# Mutating a minibinder against an HPF/RaiA family protein

A tryptophan set among arginines marks a mostly helical site on the target, an HPF/RaiA family ribosome-associated protein from a Deltaproteobacteria bacterium. The structures and binding effects described here are all computed, and would need confirming by experiment.

Target: MPIPTEITFHEIPHSDSVEAAIHRWVARLEHVHDRIIRCMVKIEQPHKSHRQGREFEIHVVLEWWGENIASSRHRHEDIYVAIADAFRASRRQLLHQRDTRRDFVKAPGTVRHVTNM

Starting binder, 65 residues: PPEPSEEELERLYDQADRAILEVKRGVSPARYREIIRLYEELVRKYPGVRSFRLVLAELRALERQ

The two are predicted to dock like this:
Amino acid sequence: MPIPTEITFHEIPHSDSVEAAIHRWVARLEHVHDRIIRCMVKIEQPHKSHRQGREFEIHVVLEWWGENIASSRHRHEDIYVAIADAFRASRRQLLHQRDTRRDFVKAPGTVRHVTNM
Amino acid sequence: PPEPSEEELERLYDQADRAILEVKRGVSPARYREIIRLYEELVRKYPGVRSFRLVLAELRALERQ
Repeated sequence: MPIPTEITFHEIPHSDSVEAAIHRWVARLEHVHDRIIRCMVKIEQPHKSHRQGREFEIHVVLEWWGENIASSRHRHEDIYVAIADAFRASRRQLLHQRDTRRDFVKAPGTVRHVTNM
Repeated sequence: PPEPSEEELERLYDQADRAILEVKRGVSPARYREIIRLYEELVRKYPGVRSFRLVLAELRALERQ
């Protein structure tokens, strides 16, 4: 069953192509975790009236079983790149949270790489 | 059959994403057919995986334009 997804085009025109791209990305998440409750996507262009800020901002929120939430926000001039970056980051958050749950702290003397945590 | 690992899925999706973006930007789809064949095999092996079917449908639709 498809993940319930809410897409908001905030003060920008709706696009069927953008919606299709989002749904394609959402379908990929169905294999990362089959208990994803819902996905919320907000699309904005926060500085569209400024000559220096014509980027799209994509906010992706994923909720899954156990009150777990992954949230990402990415900006890019190309809306499809911003969407891809936001969903890739959300997917990595899902994977990281799942993997961290299964990892035990190693015995003393084991080097742990905590570069992004 | 055993599902692909999360790392393998990421590689498969990244490959398709790059190809789709290139086609949308007017780049020739020569490598494109290799990716279509790959996803045809994925859909055959994992027919219940909706994301594979959606990617394949998008790849085929863009190839026809």

Every mutation is in the binder. Each mutant is built from and compared with the reference, the best design so far.

## Glu10Asp

Is the target predicted to be bound less tightly after Glu10Asp? No, about equally tightly, so the reference stays.

Glu10, in the binder's first helix, forms a salt bridge with target Arg91, and the shorter aspartate still reaches it. Binder Leu9 also comes to rest on target His31.

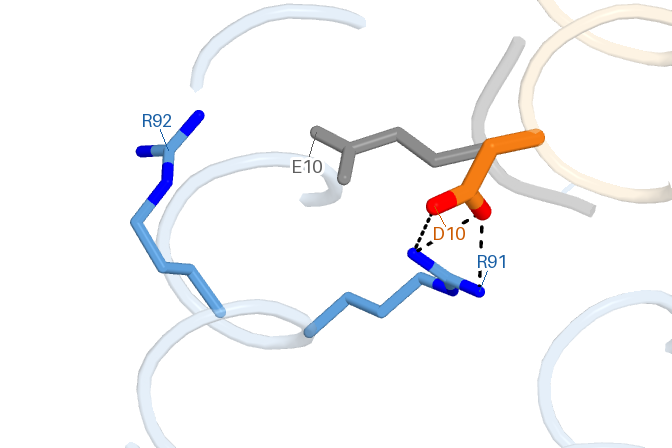
Glu10Asp near target Arg91 and Arg92, with the old side chain gray, the new one orange and target residues blue. Here and below, any dashes link polar atoms that lie close in one sampled model; the text goes by what most predictions agree on, which may be fewer bonds.

## Ser51Ala

If the reference acquires Ser51Ala, which way is binding expected to move? Upward, and this mutant becomes the reference.

In the third helix, serine and alanine alike lie against target Ala27 and Arg28, where a hydroxyl may be costly to bury. Alanine also favors helices. Elsewhere, binder Asp14 pairs with target Arg28, Glu10 leans on target Arg91 and Ile20 on target Arg24. Binder Lys24 escapes the like charge of target Arg24, while binder Glu6 and Arg25 lose bridges to target Arg91 and Asp78, respectively.

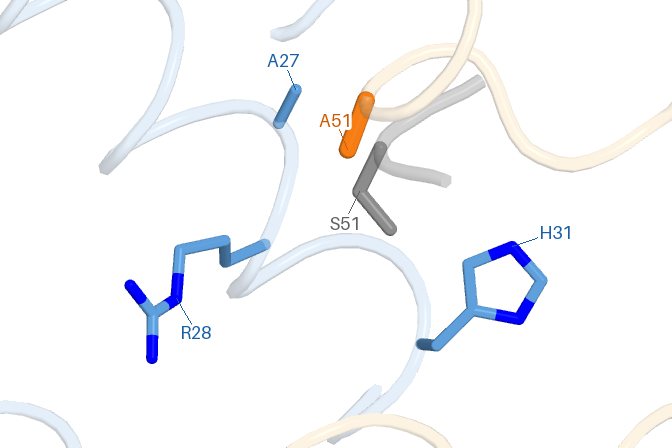
Ser51Ala beside target Ala27, Arg28 and His31.

## Glu10Pro and Tyr13Leu

With Glu10Pro and Tyr13Leu together, in what direction does predicted binding change? Steeply downward, and both are discarded.

In the reference, Glu10 bridges target Arg28 and Arg91, and Tyr13 rests on that same Arg28. The mutant has no reliable pose. Proline removes a charge and tends to break helices, making it a plausible cause, but its effect cannot be separated from leucine's.

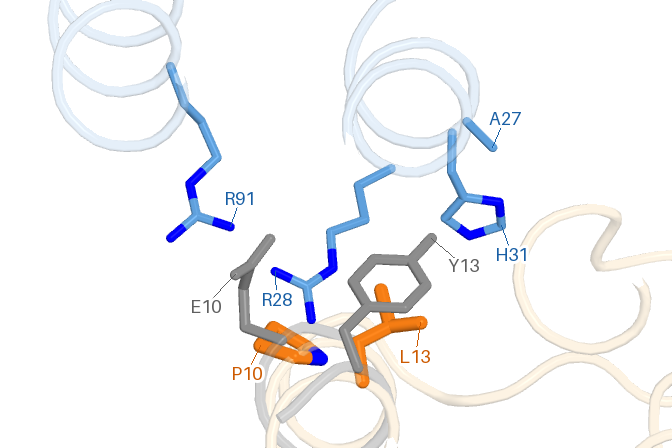
Glu10Pro and Tyr13Leu with target Ala27, Arg28, His31 and Arg91.

## Glu3Ile and Val55Ala

Do Glu3Ile and Val55Ala make the modelled binder less sticky toward the target? No, far stickier, and both enter the reference.

Position 3, in the opening loop, only grazes target His31 before and after. Position 55, in the third helix, likewise only brushes target Arg24. These contacts do not explain the gain, and neither mutation can be credited alone.

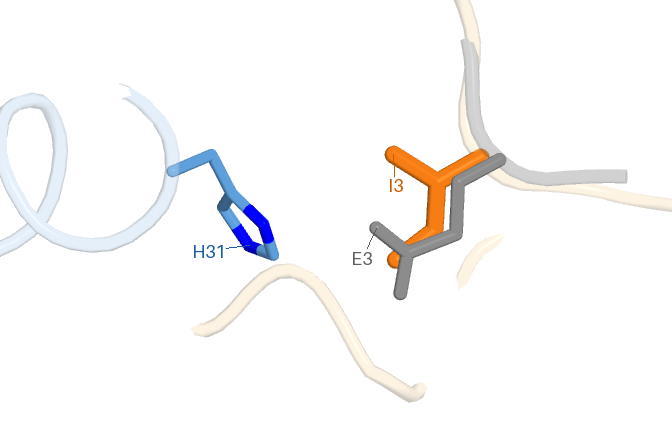
Glu3Ile near target His31.

## Glu10Asp and Arg50Glu

Do Glu10Asp and Arg50Glu make the predicted association less stable? Yes, much less stable, so neither is kept.

Arg50, in the third helix, lies across target Pro2 and Ala27 and pairs with target Glu30. Reversing its charge would set acid against acid, while Asp10 shortens the reach toward target Arg28 and Arg91. Either could contribute, and the mutant's placement is too uncertain to show new contacts.

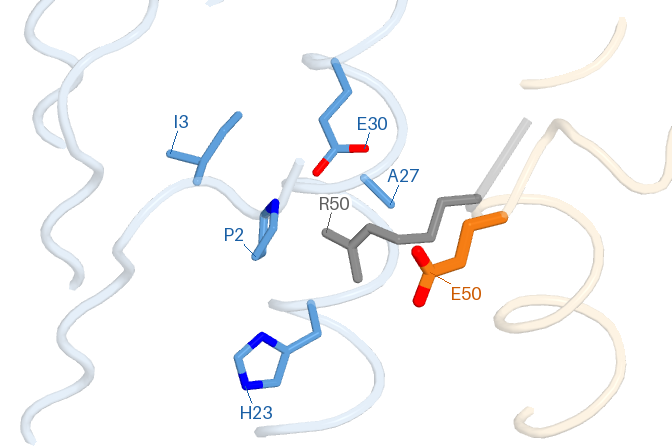
Arg50Glu with target Pro2, Ile3, His23, Ala27 and Glu30.

## Glu58Lys

By the best estimate, does Glu58Lys strengthen, weaken or preserve binding? It greatly weakens predicted binding, and the reference stands.

Glu58, farther along the third helix, rests on target Ala20 and Arg24 and forms a salt bridge with the latter. Lysine probably turns that attraction into repulsion, though no dependable pose emerges to show it.

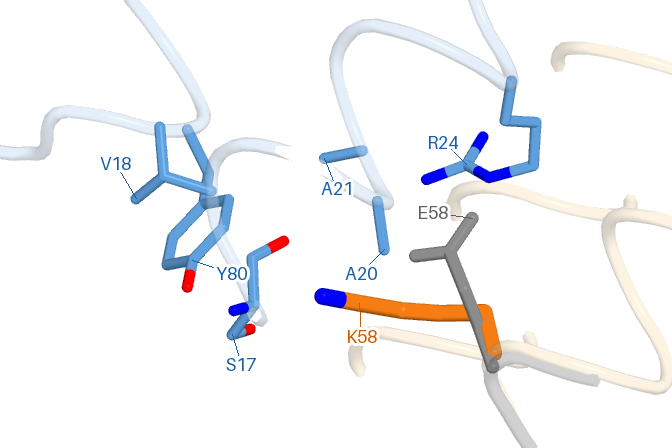
Glu58Lys, laid onto the earlier design's pose, with target Ser17, Val18, Ala20, Ala21, Arg24 and Tyr80.

## Glu58Met

Is the target expected to be held less tightly after Glu58Met? Yes, far less tightly, so glutamate stays.

Methionine loses the salt bridge and only skims target Ala20 and Arg24. It carries no charge, so repulsion cannot be the whole story at this position. The arginine seems to prefer a partner that accepts hydrogen bonds well.

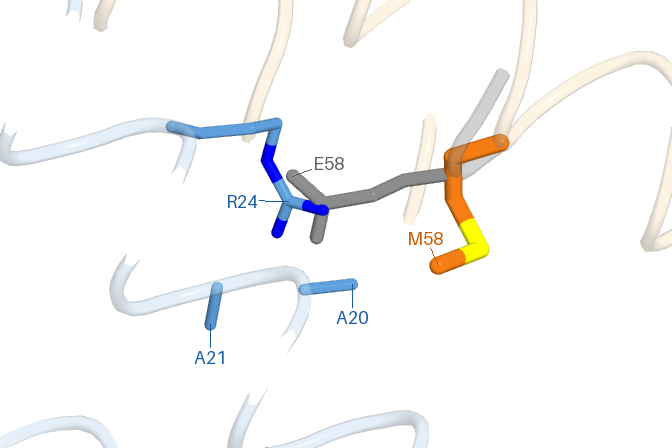
Glu58Met near target Ala20, Ala21 and Arg24.

## Glu10Asp in the current reference

Suppose the current reference acquires Glu10Asp alone: where does predicted binding go? Sharply downward, and the mutation is dropped.

Aspartate still bridges target Arg28 and Arg91, but no longer lies against Arg91 as glutamate does. The starting design lacks that packing, which may be why it tolerates the same mutation. The loss is large for so small a change in contacts, so this explanation is tentative.

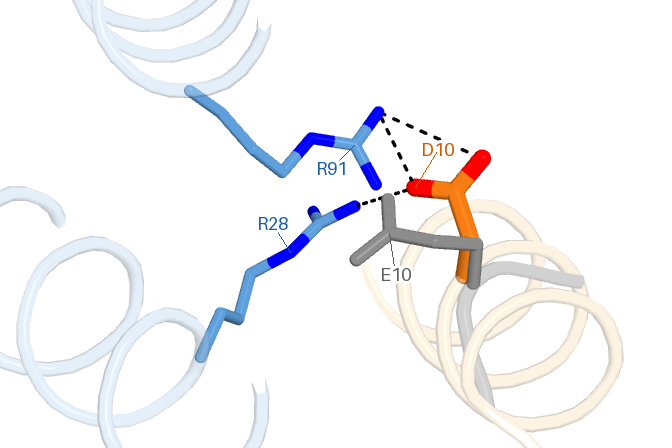
Glu10Asp with target Arg28 and Arg91.

## Glu58Leu

For Glu58Leu, what is the direction of any computed change in binding? Downward, by a wide margin, leaving the reference in place.

Leucine gives up glutamate's bridge and packing, making only glancing contact with target Ser17 and Arg24. Binder Glu10 also loses its bridge to target Arg28, and Asp14 its bridge to target Arg88. Like methionine, leucine offers the arginine no good polar partner.

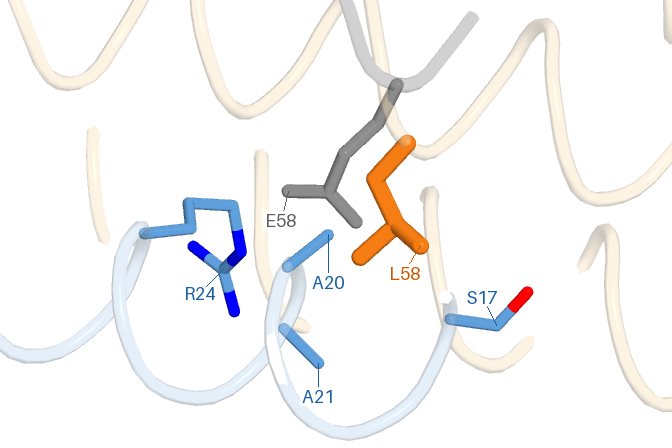
Glu58Leu near target Ser17, Ala20, Ala21 and Arg24.

## Ala51Leu and Glu58Ile

With Ala51Leu and Glu58Ile, is the binder predicted to become less sticky? Yes, far less, and both are set aside.

No trustworthy pose is found. Leucine may crowd the spot where alanine meets target Ala27 and Arg28. However, isoleucine removes the acid facing target Arg24, as the other nonpolar replacements do, and could account for the loss by itself.

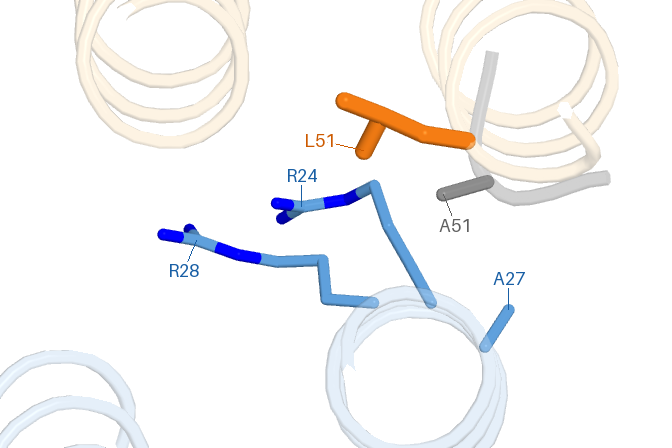
Ala51Leu, laid onto the earlier design's pose, with target Arg24, Ala27 and Arg28.

## Glu6Gln and Lys24Val

Is the modelled association less stable with Glu6Gln and Lys24Val? Yes, it is less stable, and the reference is retained.

Both lie in the first helix. Glu6 pairs with target Arg98, whereas neutral glutamine merely brushes target His31 and Val32. Valine rests on target Tyr80, as lysine does. Binder Glu10 and Asp14 also lose their bridges to target Arg28. New contacts, including binder Tyr13's backbone hydrogen bond to that arginine and Leu62's packing on target Ser17, apparently fail to compensate. Neither mutation is tested alone.

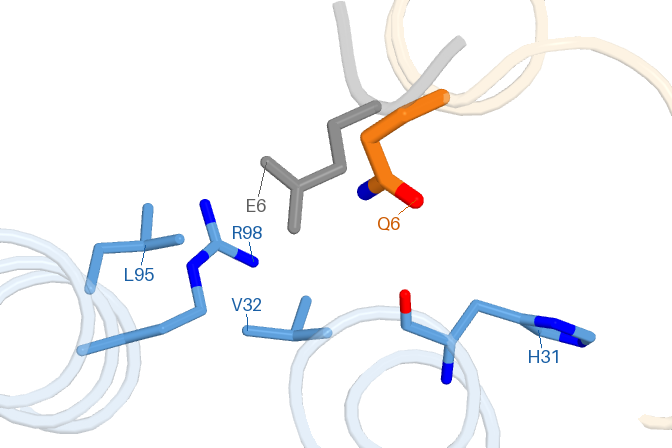
Glu6Gln with target His31, Val32, Leu95 and Arg98.

## Tyr13Met

Would Tyr13Met strengthen, weaken or preserve computed binding? It strengthens it, by this estimate, and joins the reference.

In the first helix, tyrosine rests on target Arg28. Methionine lies against both Arg24 and Arg28 of the target and adds a backbone hydrogen bond to Arg28. A flexible chain may fit along these arginines better than a rigid ring. Binder Glu58 loses its bridge to target Arg24, so that bridge is not indispensable.

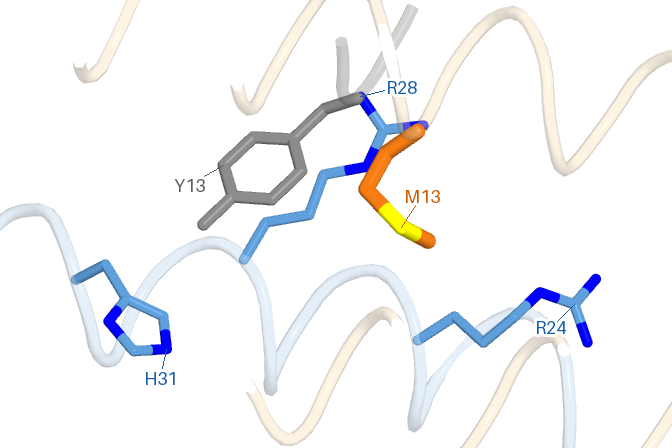
Tyr13Met with target Arg24, Arg28 and His31.

## Met13Glu

Is the target predicted to be bound less tightly after Met13Glu? No, about as tightly, and methionine stays.

Glutamate keeps the packing and backbone hydrogen bond to target Arg28 and adds a salt bridge there, but leaves target Arg24. Binder Asp17 meanwhile gives up its own bridge to Arg28 and settles against target Trp25. One acid seems simply to replace another, and a flexible side chain serves here with or without charge.

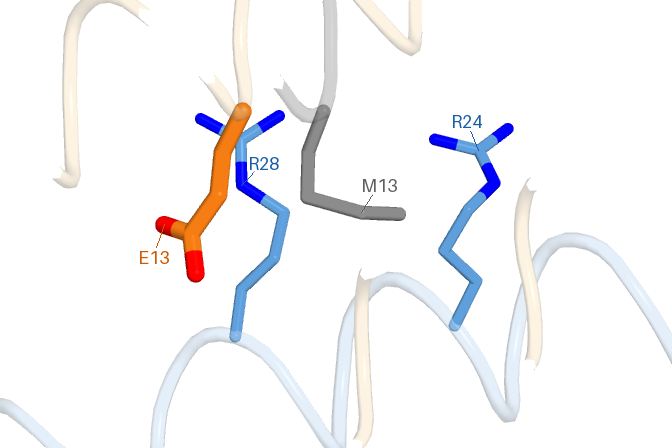
Met13Glu beside target Arg24 and Arg28.

## Ile3Thr

If the reference takes on Ile3Thr, which way should predicted binding move? Probably nowhere; it stays about flat, and isoleucine remains.

Threonine sits against target His31, which isoleucine only grazes. The closer contact brings no clear benefit, suggesting that this loop position does not need a wholly nonpolar side chain.

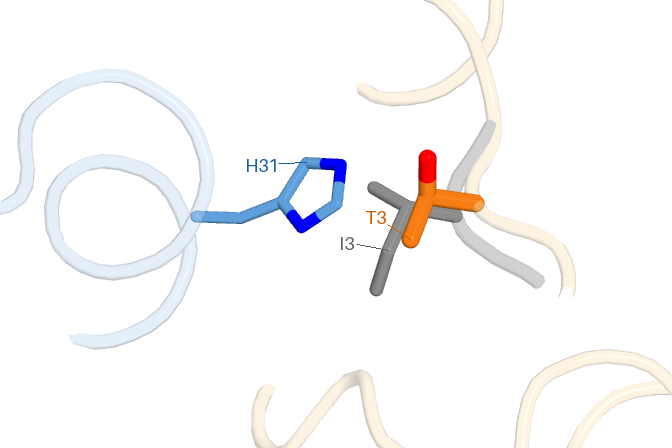
Ile3Thr near target His31.

## Leu9Phe

In which direction does Leu9Phe shift modelled binding? In neither to any clear degree, so the reference is unchanged.

Leu9, in the first helix, rests on target His31, and the larger ring also covers target Arg28 and Val32. However, binder Met13 loses its backbone hydrogen bond and Asp17 its bridge to target Arg28, while Asp17 replaces Asp14 as the partner of target Arg88. Gains and losses may cancel.

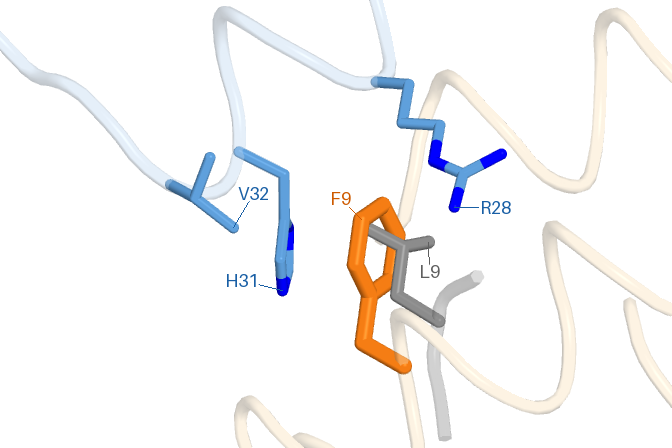
Leu9Phe with target Arg28, His31 and Val32.

## Asp17Glu and Glu58Thr

Are Asp17Glu and Glu58Thr expected to leave the binder less sticky? No, stickier, and this mutant becomes the reference.

Asp17, in the first helix, bridges target Arg24 and Arg28, while glutamate pairs with Arg24 alone. Glu58 by now makes only light contact, whereas threonine lies against target Arg24 and hydrogen-bonds to it. Binder Met13 loses its backbone hydrogen bond. The result fits a preference for a polar partner at position 58, but the credit belongs to the pair.

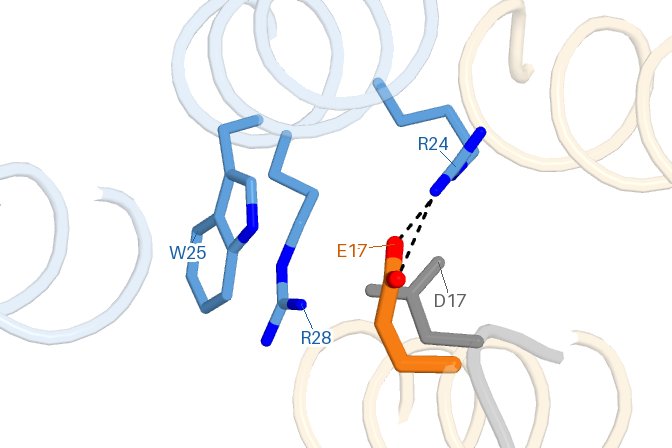
Asp17Glu with target Arg24, Trp25 and Arg28.

## Arg50Met and Ala55Asp

Do Arg50Met and Ala55Asp destabilize the predicted association? Yes, severely, and neither is carried forward.

Methionine makes a backbone hydrogen bond to target His31, but loses arginine's bridge to target Glu30 and its packing on target Pro2 and Ala27. Where Ala55 brushes target Arg24, aspartate bridges target Arg28. That arginine also gains binder Glu17 but loses Glu10 and Asp14, and binder Lys24 loses its hydrogen bond to target Ser17. The new acid may disrupt an existing network, though losing Arg50 could matter as much.

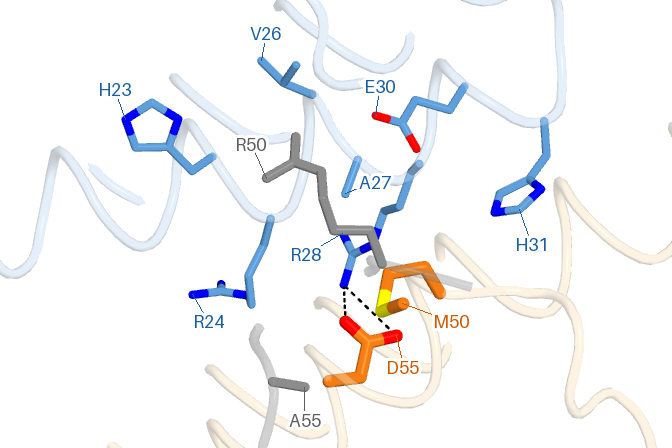
Arg50Met and Ala55Asp with target His23, Arg24, Val26, Ala27, Arg28, Glu30 and His31.

## The best design

The best design carries Glu3Ile, Tyr13Met, Asp17Glu, Ser51Ala, Val55Ala and Glu58Thr. Its interface is confidently modelled, and it is predicted to bind far better than the starting binder.

Final sequence: PPIPSEEELERLMDQAERAILEVKRGVSPARYREIIRLYEELVRKYPGVRAFRLALATLRALERQ

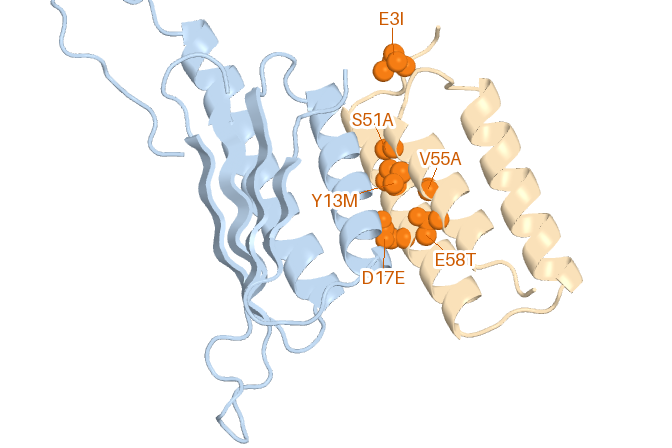
The whole final complex, with the target pale blue, the binder pale orange and side chains that differ from the start as orange spheres.

## What this target wants

The predictions favor a first helix lined with acids facing the target's arginines: binder Glu6 to Arg98, Glu10 to Arg28 and Arg91, Asp14 to Arg28 and Arg88, and Glu17 to Arg24. Position 10 prefers glutamate's length once it packs against target Arg91, and position 13 suits a flexible methionine or glutamate. Binder Leu9 and Val49 cover target His31, while Ile20 and Leu54 lie against target Arg24.

In the third helix, the favored design has Arg50 opposite target Glu30, a small Ala51 against target Ala27 and Arg28, and a hydrogen-bond acceptor at 58, glutamate or threonine, facing target Arg24.

The clearest things to avoid are a positive or nonpolar side chain at 58 and a shortened acid at 10 in the refined interface. Proline at 10, bulk at 51, an acid at 55 and the loss of Glu6 or Arg50 also look unfavorable, though each appears only in combination. Extra contact at positions 3 and 9 brings no clear predicted gain.